Engineer: The target is a RelE/StbE family addiction module toxin.

Target sequence: MAYEIIWQPRATNAAVRFLQEDPQGLAAVYEAVDALGEDPRPRGSFAFGSTDIRRLHVGDYRVLYVIEEAVIRIIVTSLGRVPG

Starting binder: DEVFKGLSKKEIEKLIEVRIKGSKILEKVSKVRGKDELKVFKEAADIFSDGAVKIHEISKKHPKNKSLKKLLQRFLNYLADVSLKVDELKAKQ

Structure prediction before any mutation:
């Protein structure tokens, strides 16, 4: 059983910008986010006060997401990159 | 107020507290400069994460209240921004 992954507009818009700047880094982000469907709380993911609000670390990227357990859904709310 | 529709008195009081804390820390973040930046942004990350958790728990009990989902998204956006800034500031040290 895999969680459905929904990208919010803010996250999608950031992904489009990063794809242009760093296509290999963004490819790693897409692969890691897709994997959340089978494993929503992997080792590279860290909780923010609850086990359902989490940030995934992929290289320099940070993916904030929320797990909606009742409907088996993951909402990707934002995507950012740590400079340097 | 659309965000309060269908909520109990206790839920409304909790959201008012969450929003006030959010407003106060946004003001503080907008003014901070220099050596205090990391401390203030860490505080902001705590406030927005605690707020997001509380809004999320209430929103799960009121799935038809779209204003709650919008409020949650706003807190998650702030959390993302301030937590990214914390990582950035730590990298400079």
């Amino acid at each position: 059983m895999a969680y459905e992954i929904i990208w919010q507009p803010r996250a999608t818009n950031a992904a489009v910008r990063f794809l242009q700047e760093d296509p290999q880094g963004l490819a790693a982000v897409y692969e890691a986010v897709d994997a959340l469907g089978e494993d929503p709380r992997p080792r590279g993911s860290f909780a923010f006060g609850s086990t359902d609000i989490r940030r995934l670390h992929v290289g320099d990227y940070r993916v904030l997401y929320v797990i909606e357990e009742a409907v088996i859904r993951i909402i990707v709310t934002s995507l950012g990159r740590v400079p340097g | 107020d659309e965000v309060f529709k269908g909520l109990s008195k206790k839920e409304i009081e909790k959201l008012i507290e969450v929003r006030i804390k959010g407003s106060k820390i946004l003001e503080k973040v907008s003014k901070v400069r220099g050596k205090d930046e990391l401390k203030v942004f860490k505080e902001a990350a705590d406030i927005f994460s605690d707020g997001a958790v509380k809004i999320h728990e209430i929103s799960k009990k009121h799935p038809k209240n779209k204003s709650l989902k919008k409020l949650l998204q706003r807190f998650l956006n702030y959390l993302a921004d301030v937590s990214l800034k914390v990582d950035e500031l730590k990298a400079k040290q």

Analyst: The structures and binding effects are all predictions, not measurements, and may be mistaken.

Engineer: What do binder mutations H56F in helix 2 and D87T in helix 3 do?

Analyst: Predicted binding is greatly reduced, so the start remains the running best. Binder H56 rests on target V66, while D87 forms salt bridges with target R55 and R62. Threonine lacks that charge, a plausible cost, but the variant cannot be placed reliably and neither mutation is isolated.

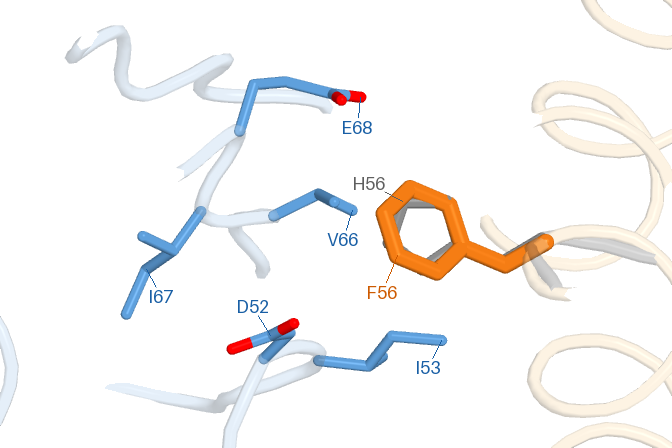
H56F overlaid on the earlier pose near target D52, I53 and V66, with the old side chain gray, the new orange and target residues blue. These views use one predicted model apiece and draw its polar contacts as dashes; the text counts only contacts that most of the models share.

Engineer: What about S49A in helix 2 with Q73I in helix 3?

Analyst: Predicted binding is improved, making this the running best. Like serine, binder A49 lies against target F48. Binder I73 still grazes target Q8 and T77, and now I75. Less polar side chains may suit these partly hydrophobic spots. Elsewhere, binder K69 gains a salt bridge with target E68, although binder S83 loses a hydrogen bond to target R55.

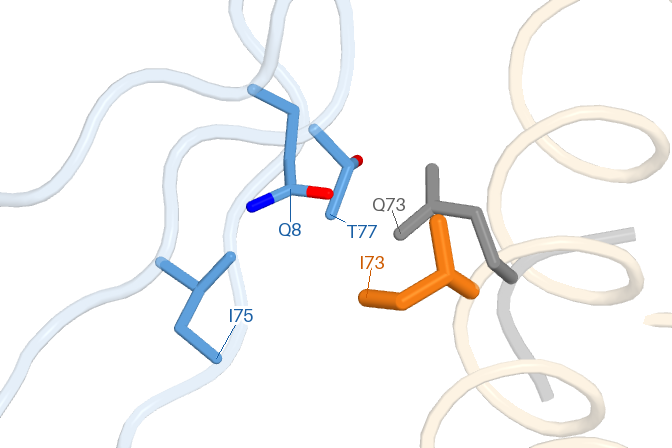
Q73I beside target Q8, I75 and T77.

Engineer: And V53S with H56L, both in helix 2?

Analyst: They improve predicted binding and are carried forward. Where valine leans on the target's G49 and S50 loop, serine hydrogen-bonds to the G49 backbone. Leucine keeps histidine's contact with target V66 and trades target D52 for I53, a better chemical match. Either could help, as could binder S83 regaining its hydrogen bond.

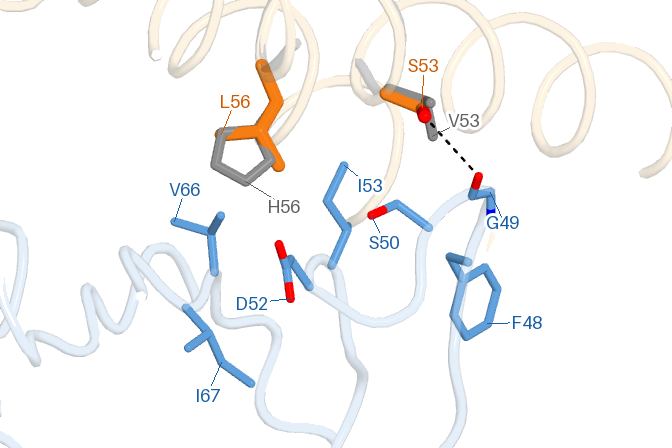
H56L and V53S near target G49, S50, I53 and V66.

Engineer: How do I12T in helix 1 and A80G in helix 3 fare?

Analyst: Predicted binding is improved, and both join the running best. Binder position 12 has no lasting target contact either way. Alanine at 80 sits against target L64, whereas glycine only brushes L64 and S78. These contacts don't explain the gain.

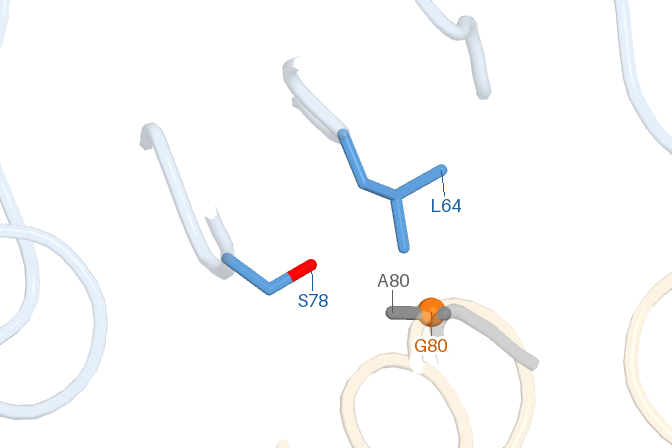
A80G beside target L64 and S78.

Engineer: What happens with S23K in helix 1 and the reversal A49S?

Analyst: Predicted binding is essentially unchanged, so the running best stays. Binder position 23 remains off the interface, and serine at 49 meets target F48 as alanine does. Either small residue seems acceptable there.

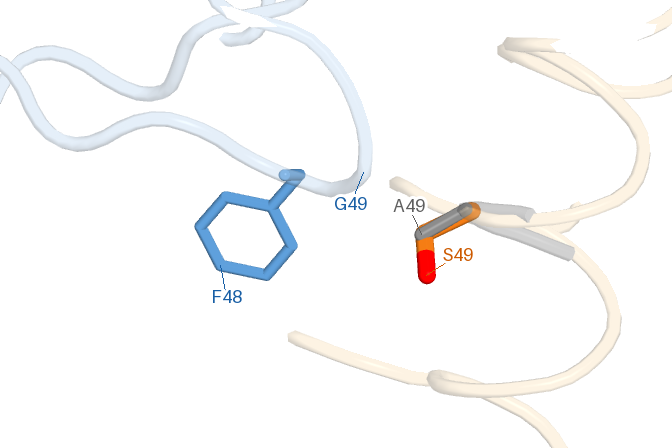
A49S beside target F48 and G49.

Engineer: And P63L in a loop, with K90E in helix 3?

Analyst: They leave predicted binding about the same and aren't kept. Neither position engages the target steadily, before or after. Binder L84 loses contact with target R62 at no evident net cost.

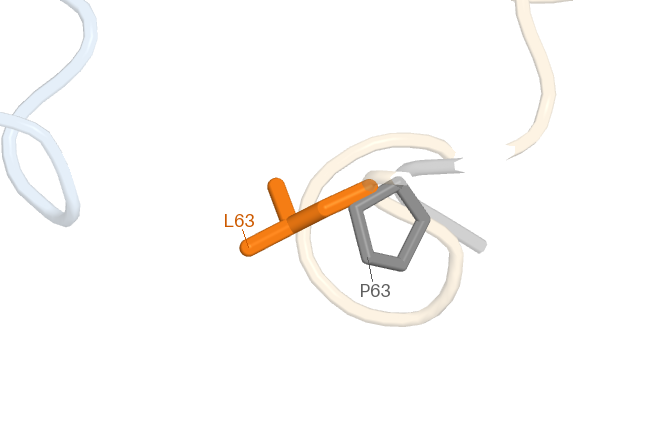
P63L, with no target residue close enough to draw.

Engineer: What about A52Y, S53T and K60I in helix 2, plus D81T in helix 3?

Analyst: Predicted binding is sharply reduced, and all are dropped. In the running best, binder A52 grazes target I53, binder S53 bonds to target G49, and binder K60 and D81 pair with target D52 and R10 respectively. Removing both charges may hurt, and tyrosine may crowd the interface, but there is no dependable pose to check.

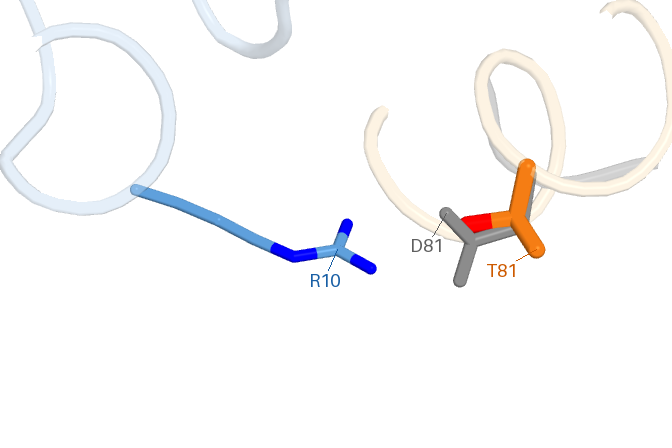
D81T overlaid on the earlier pose near target R10.

Engineer: How about K69I, L76I, D81E and L84G, all in helix 3?

Analyst: This design has much reduced predicted binding and is set aside. Binder I76 retains leucine's partners, and E81 still pairs with target R10. However, binder I69 gives up the salt bridge to target E68, and G84 abandons target R62, G80 and V82. Those losses are plausible causes, though the mutations' effects can't be separated.

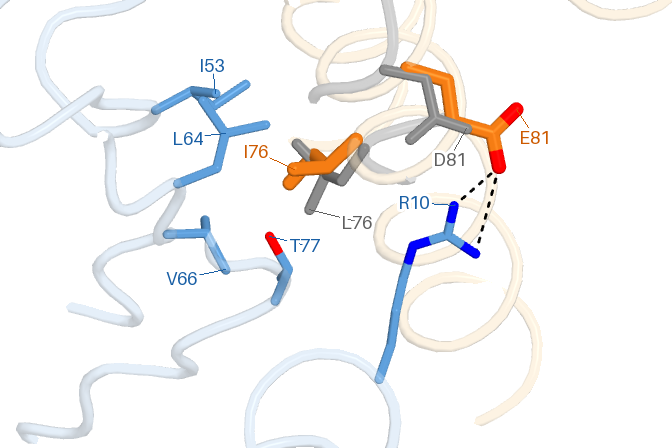
L76I and D81E with target R10, I53, L64, V66 and T77.

Engineer: What do K14I and I16K in helix 1 do with A45V and S59D in helix 2?

Analyst: They improve predicted binding, giving a new running best. None of these positions has a steady target contact beforehand, and the helix 1 pair still has none. The larger binder V45 now reaches the aromatic target F48. That hydrophobic contact may outweigh placing binder D59 near the similarly charged target E68.

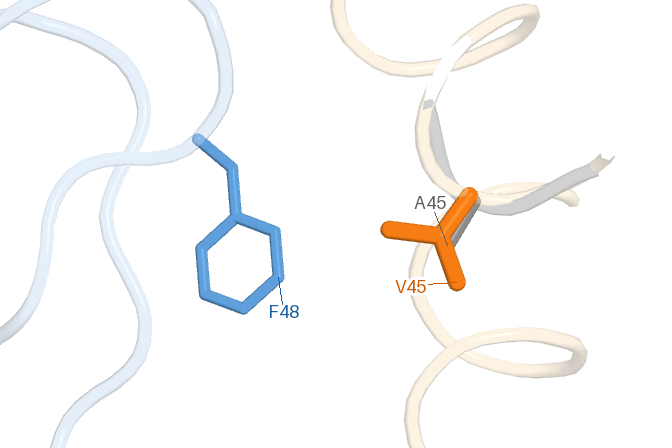
A45V beside target F48.

Engineer: And K69H with L76P?

Analyst: Predicted binding is greatly reduced, so neither is kept. Histidine loses the salt bridge to target E68. Binder L76 covers target I53, L64, V66 and T77 across the strands, whereas proline holds only V66 and T77. Proline may also distort helix 3.

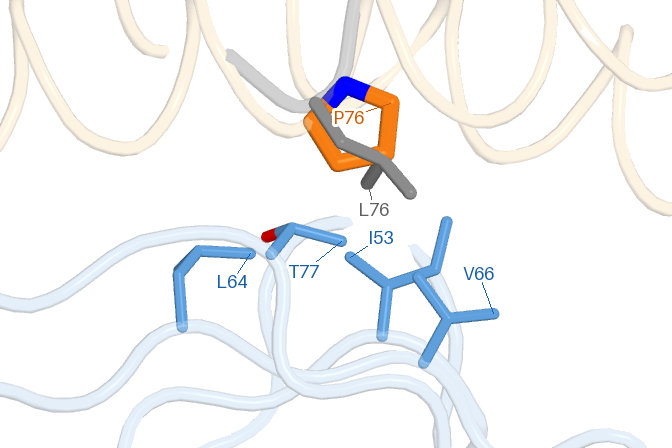
L76P with target I53, L64, V66 and T77.

Engineer: What about I73E with L76G?

Analyst: The pair strongly reduces predicted binding and is discarded. Binder E73 sits more firmly against target Q8 than isoleucine does, but G76 merely skims target L64 and T77. Leaving that hydrophobic patch without a side chain is the likely cost.

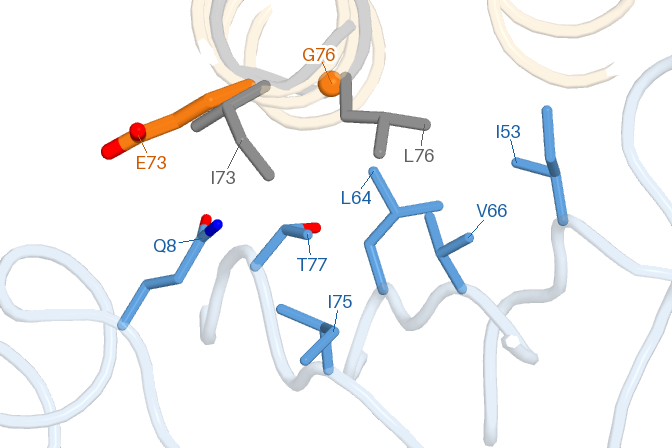
L76G and I73E near target Q8, I53, L64, V66 and T77.

Engineer: How does L76A fare with E88D, farther along helix 3?

Analyst: Predicted binding is heavily reduced, and the running best stands. Of leucine's partners, alanine keeps only target T77. The shorter binder D88 also loosens the contact with target P83. Since alanine favors helices, lost packing seems a better explanation than helix disruption.

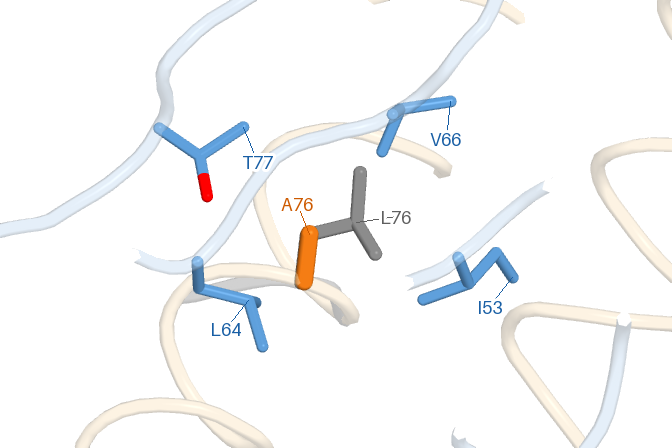
L76A with target I53, L64, V66 and T77.

Engineer: And S53L with L79F in helix 3?

Analyst: There is a large reduction in predicted binding, so both are dropped. Leucine cannot make serine's hydrogen bond to target G49. Binder L79 fits against target F48 and L64, where phenylalanine may be too bulky. With no trustworthy pose, both explanations remain tentative.

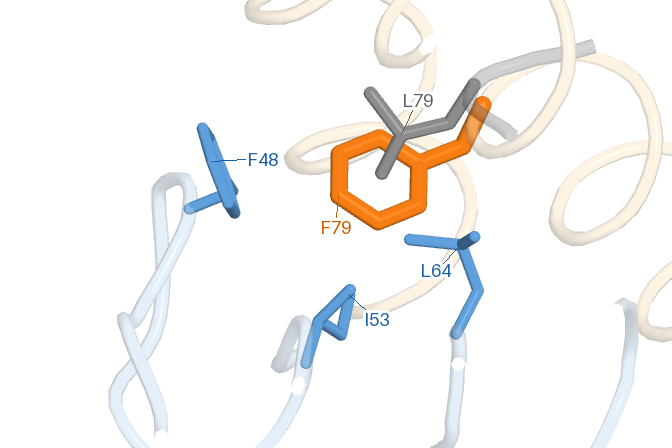
L79F overlaid on the earlier pose near target F48, I53 and L64.

Engineer: What comes of A49L, S53H, L79I and D87Y?

Analyst: Predicted binding is greatly reduced, and none carries forward. The first three alter binder residues lining the target's F48 and G49 loop, while tyrosine removes the charge that pairs with target R55 and R62. Crowding and lost salt bridges could both matter, but the new contacts are too uncertain to describe.

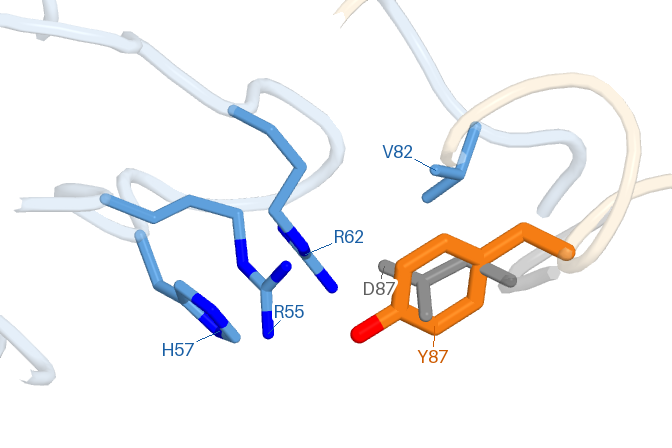
D87Y overlaid on the earlier pose near target R55, R62 and V82.

Engineer: How about A49S, N77Y, L84Q and D87E?

Analyst: They reduce predicted binding sharply and aren't retained. The modelled binder sits differently: its residue 77 leaves target R10 for A27 and E31, and its residue 49 leaves target F48 for Q20. Binder Q84 and E87 lose their hold around target R62. A49S appears tolerated earlier, so the helix 3 mutations are likelier causes.

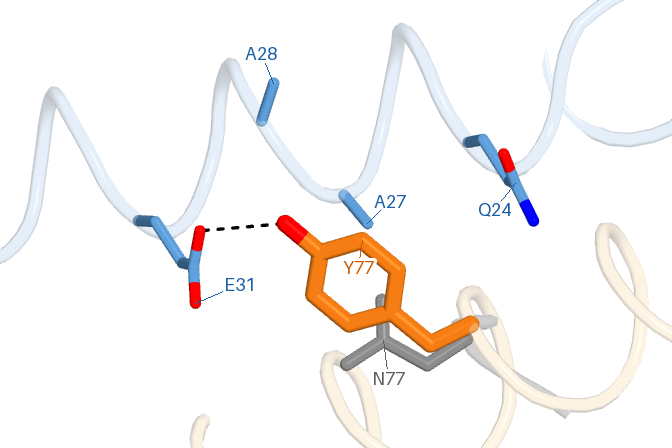
N77Y near target A27 and E31, with the old binder overlaid on the new pose.

Engineer: What about S53F, D59R, I73W and G80S?

Analyst: Predicted binding is much reduced, leaving the running best in place. Binder R59 turns a like-charge pairing with target E68 into a salt bridge, binder W73 settles against target Q8, I75 and T77, and binder S80 hydrogen-bonds to target S78. But binder F53 trades the bond to target G49 for contact with S50, and binder K60 and K69 lose their salt bridges. The losses may outweigh the additions.

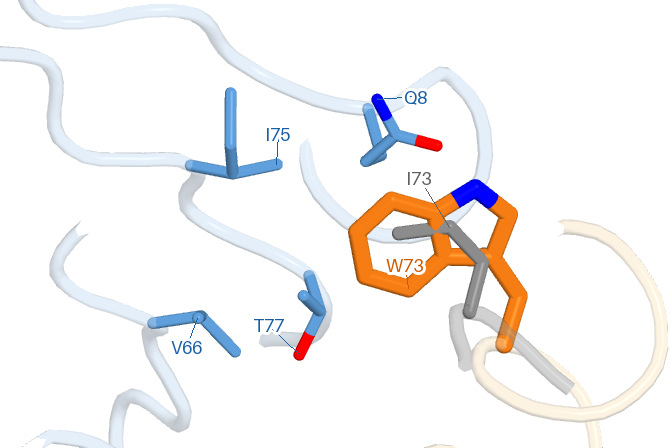
I73W near target Q8, I75 and T77.

Engineer: And A52L with A91T, near the end of helix 3?

Analyst: Predicted binding is strongly reduced, so neither stays. Binder position 91 only skims target P83 either way, with threonine also brushing V82. Binder L52 presses more fully on target I53, but binder S53 loses its bond to target G49. Extra bulk may nudge helix 2 away from that loop.

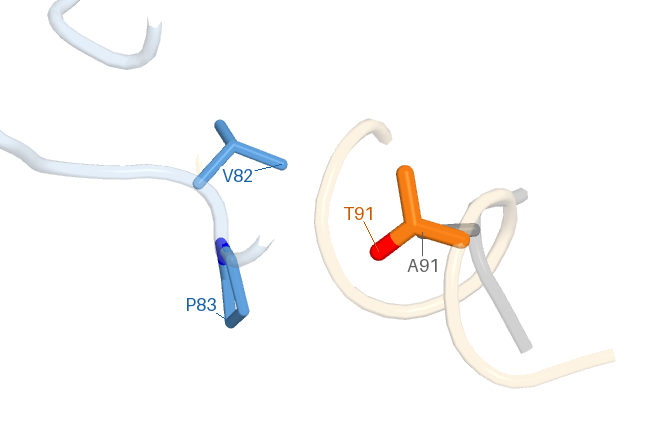
A91T beside target V82 and P83.

Engineer: What do L76F and E88I do?

Analyst: They greatly reduce predicted binding and are dropped. The pose changes, with binder F76 meeting target L19, P23, L26, A27 and Y30 instead of the strand patch. Binder I88 loses glutamate's contact with target P83. The aromatic ring may not fit where leucine does, though its effect isn't isolated.

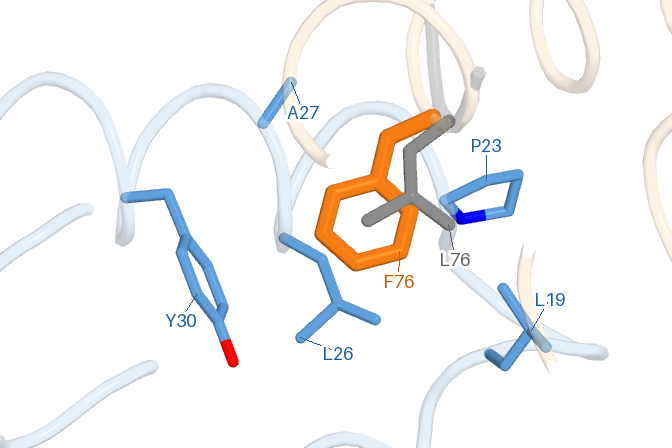
L76F near target L19, L26 and Y30, with the old binder overlaid on the new pose.

Engineer: Which design is best overall?

Analyst: The one carrying I12T, K14I, I16K, A45V, S49A, V53S, H56L, S59D, Q73I and A80G. Its predicted binding is greatly improved over the start, and its interface is modelled with confidence.

Final binder: DEVFKGLSKKETEILKEVRIKGSKILEKVSKVRGKDELKVFKEAVDIFADGASKILEIDKKHPKNKSLKKLLIRFLNYLGDVSLKVDELKAKQ

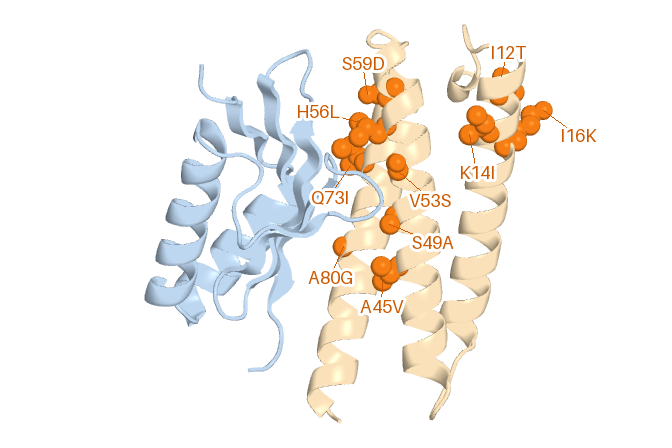
The final complex, with the target pale blue, the binder pale orange and side chains that differ from the start as orange spheres.

Engineer: What does this target want from a binder?

Analyst: The predictions favor an aliphatic core on helices 2 and 3. Binder L56, L76 and L79 cover the target's I53, L64 and V66 patch, binder V45 and a small residue at 49 meet target F48, and binder L84 lies against target R62 and G80.

Around that core, they favor hydrogen bonds from binder S53, N77 and S83 to target G49, R10 and R55 respectively. Charges are matched too: binder D81 with target R10, binder D87 with target R55 and R62, and binder K60 and K69 with target D52 and E68.

They disfavor replacing binder L76, adding bulk at 52 or 53, and removing those salt bridges. Because every design combines mutations, each single-position preference remains an inference.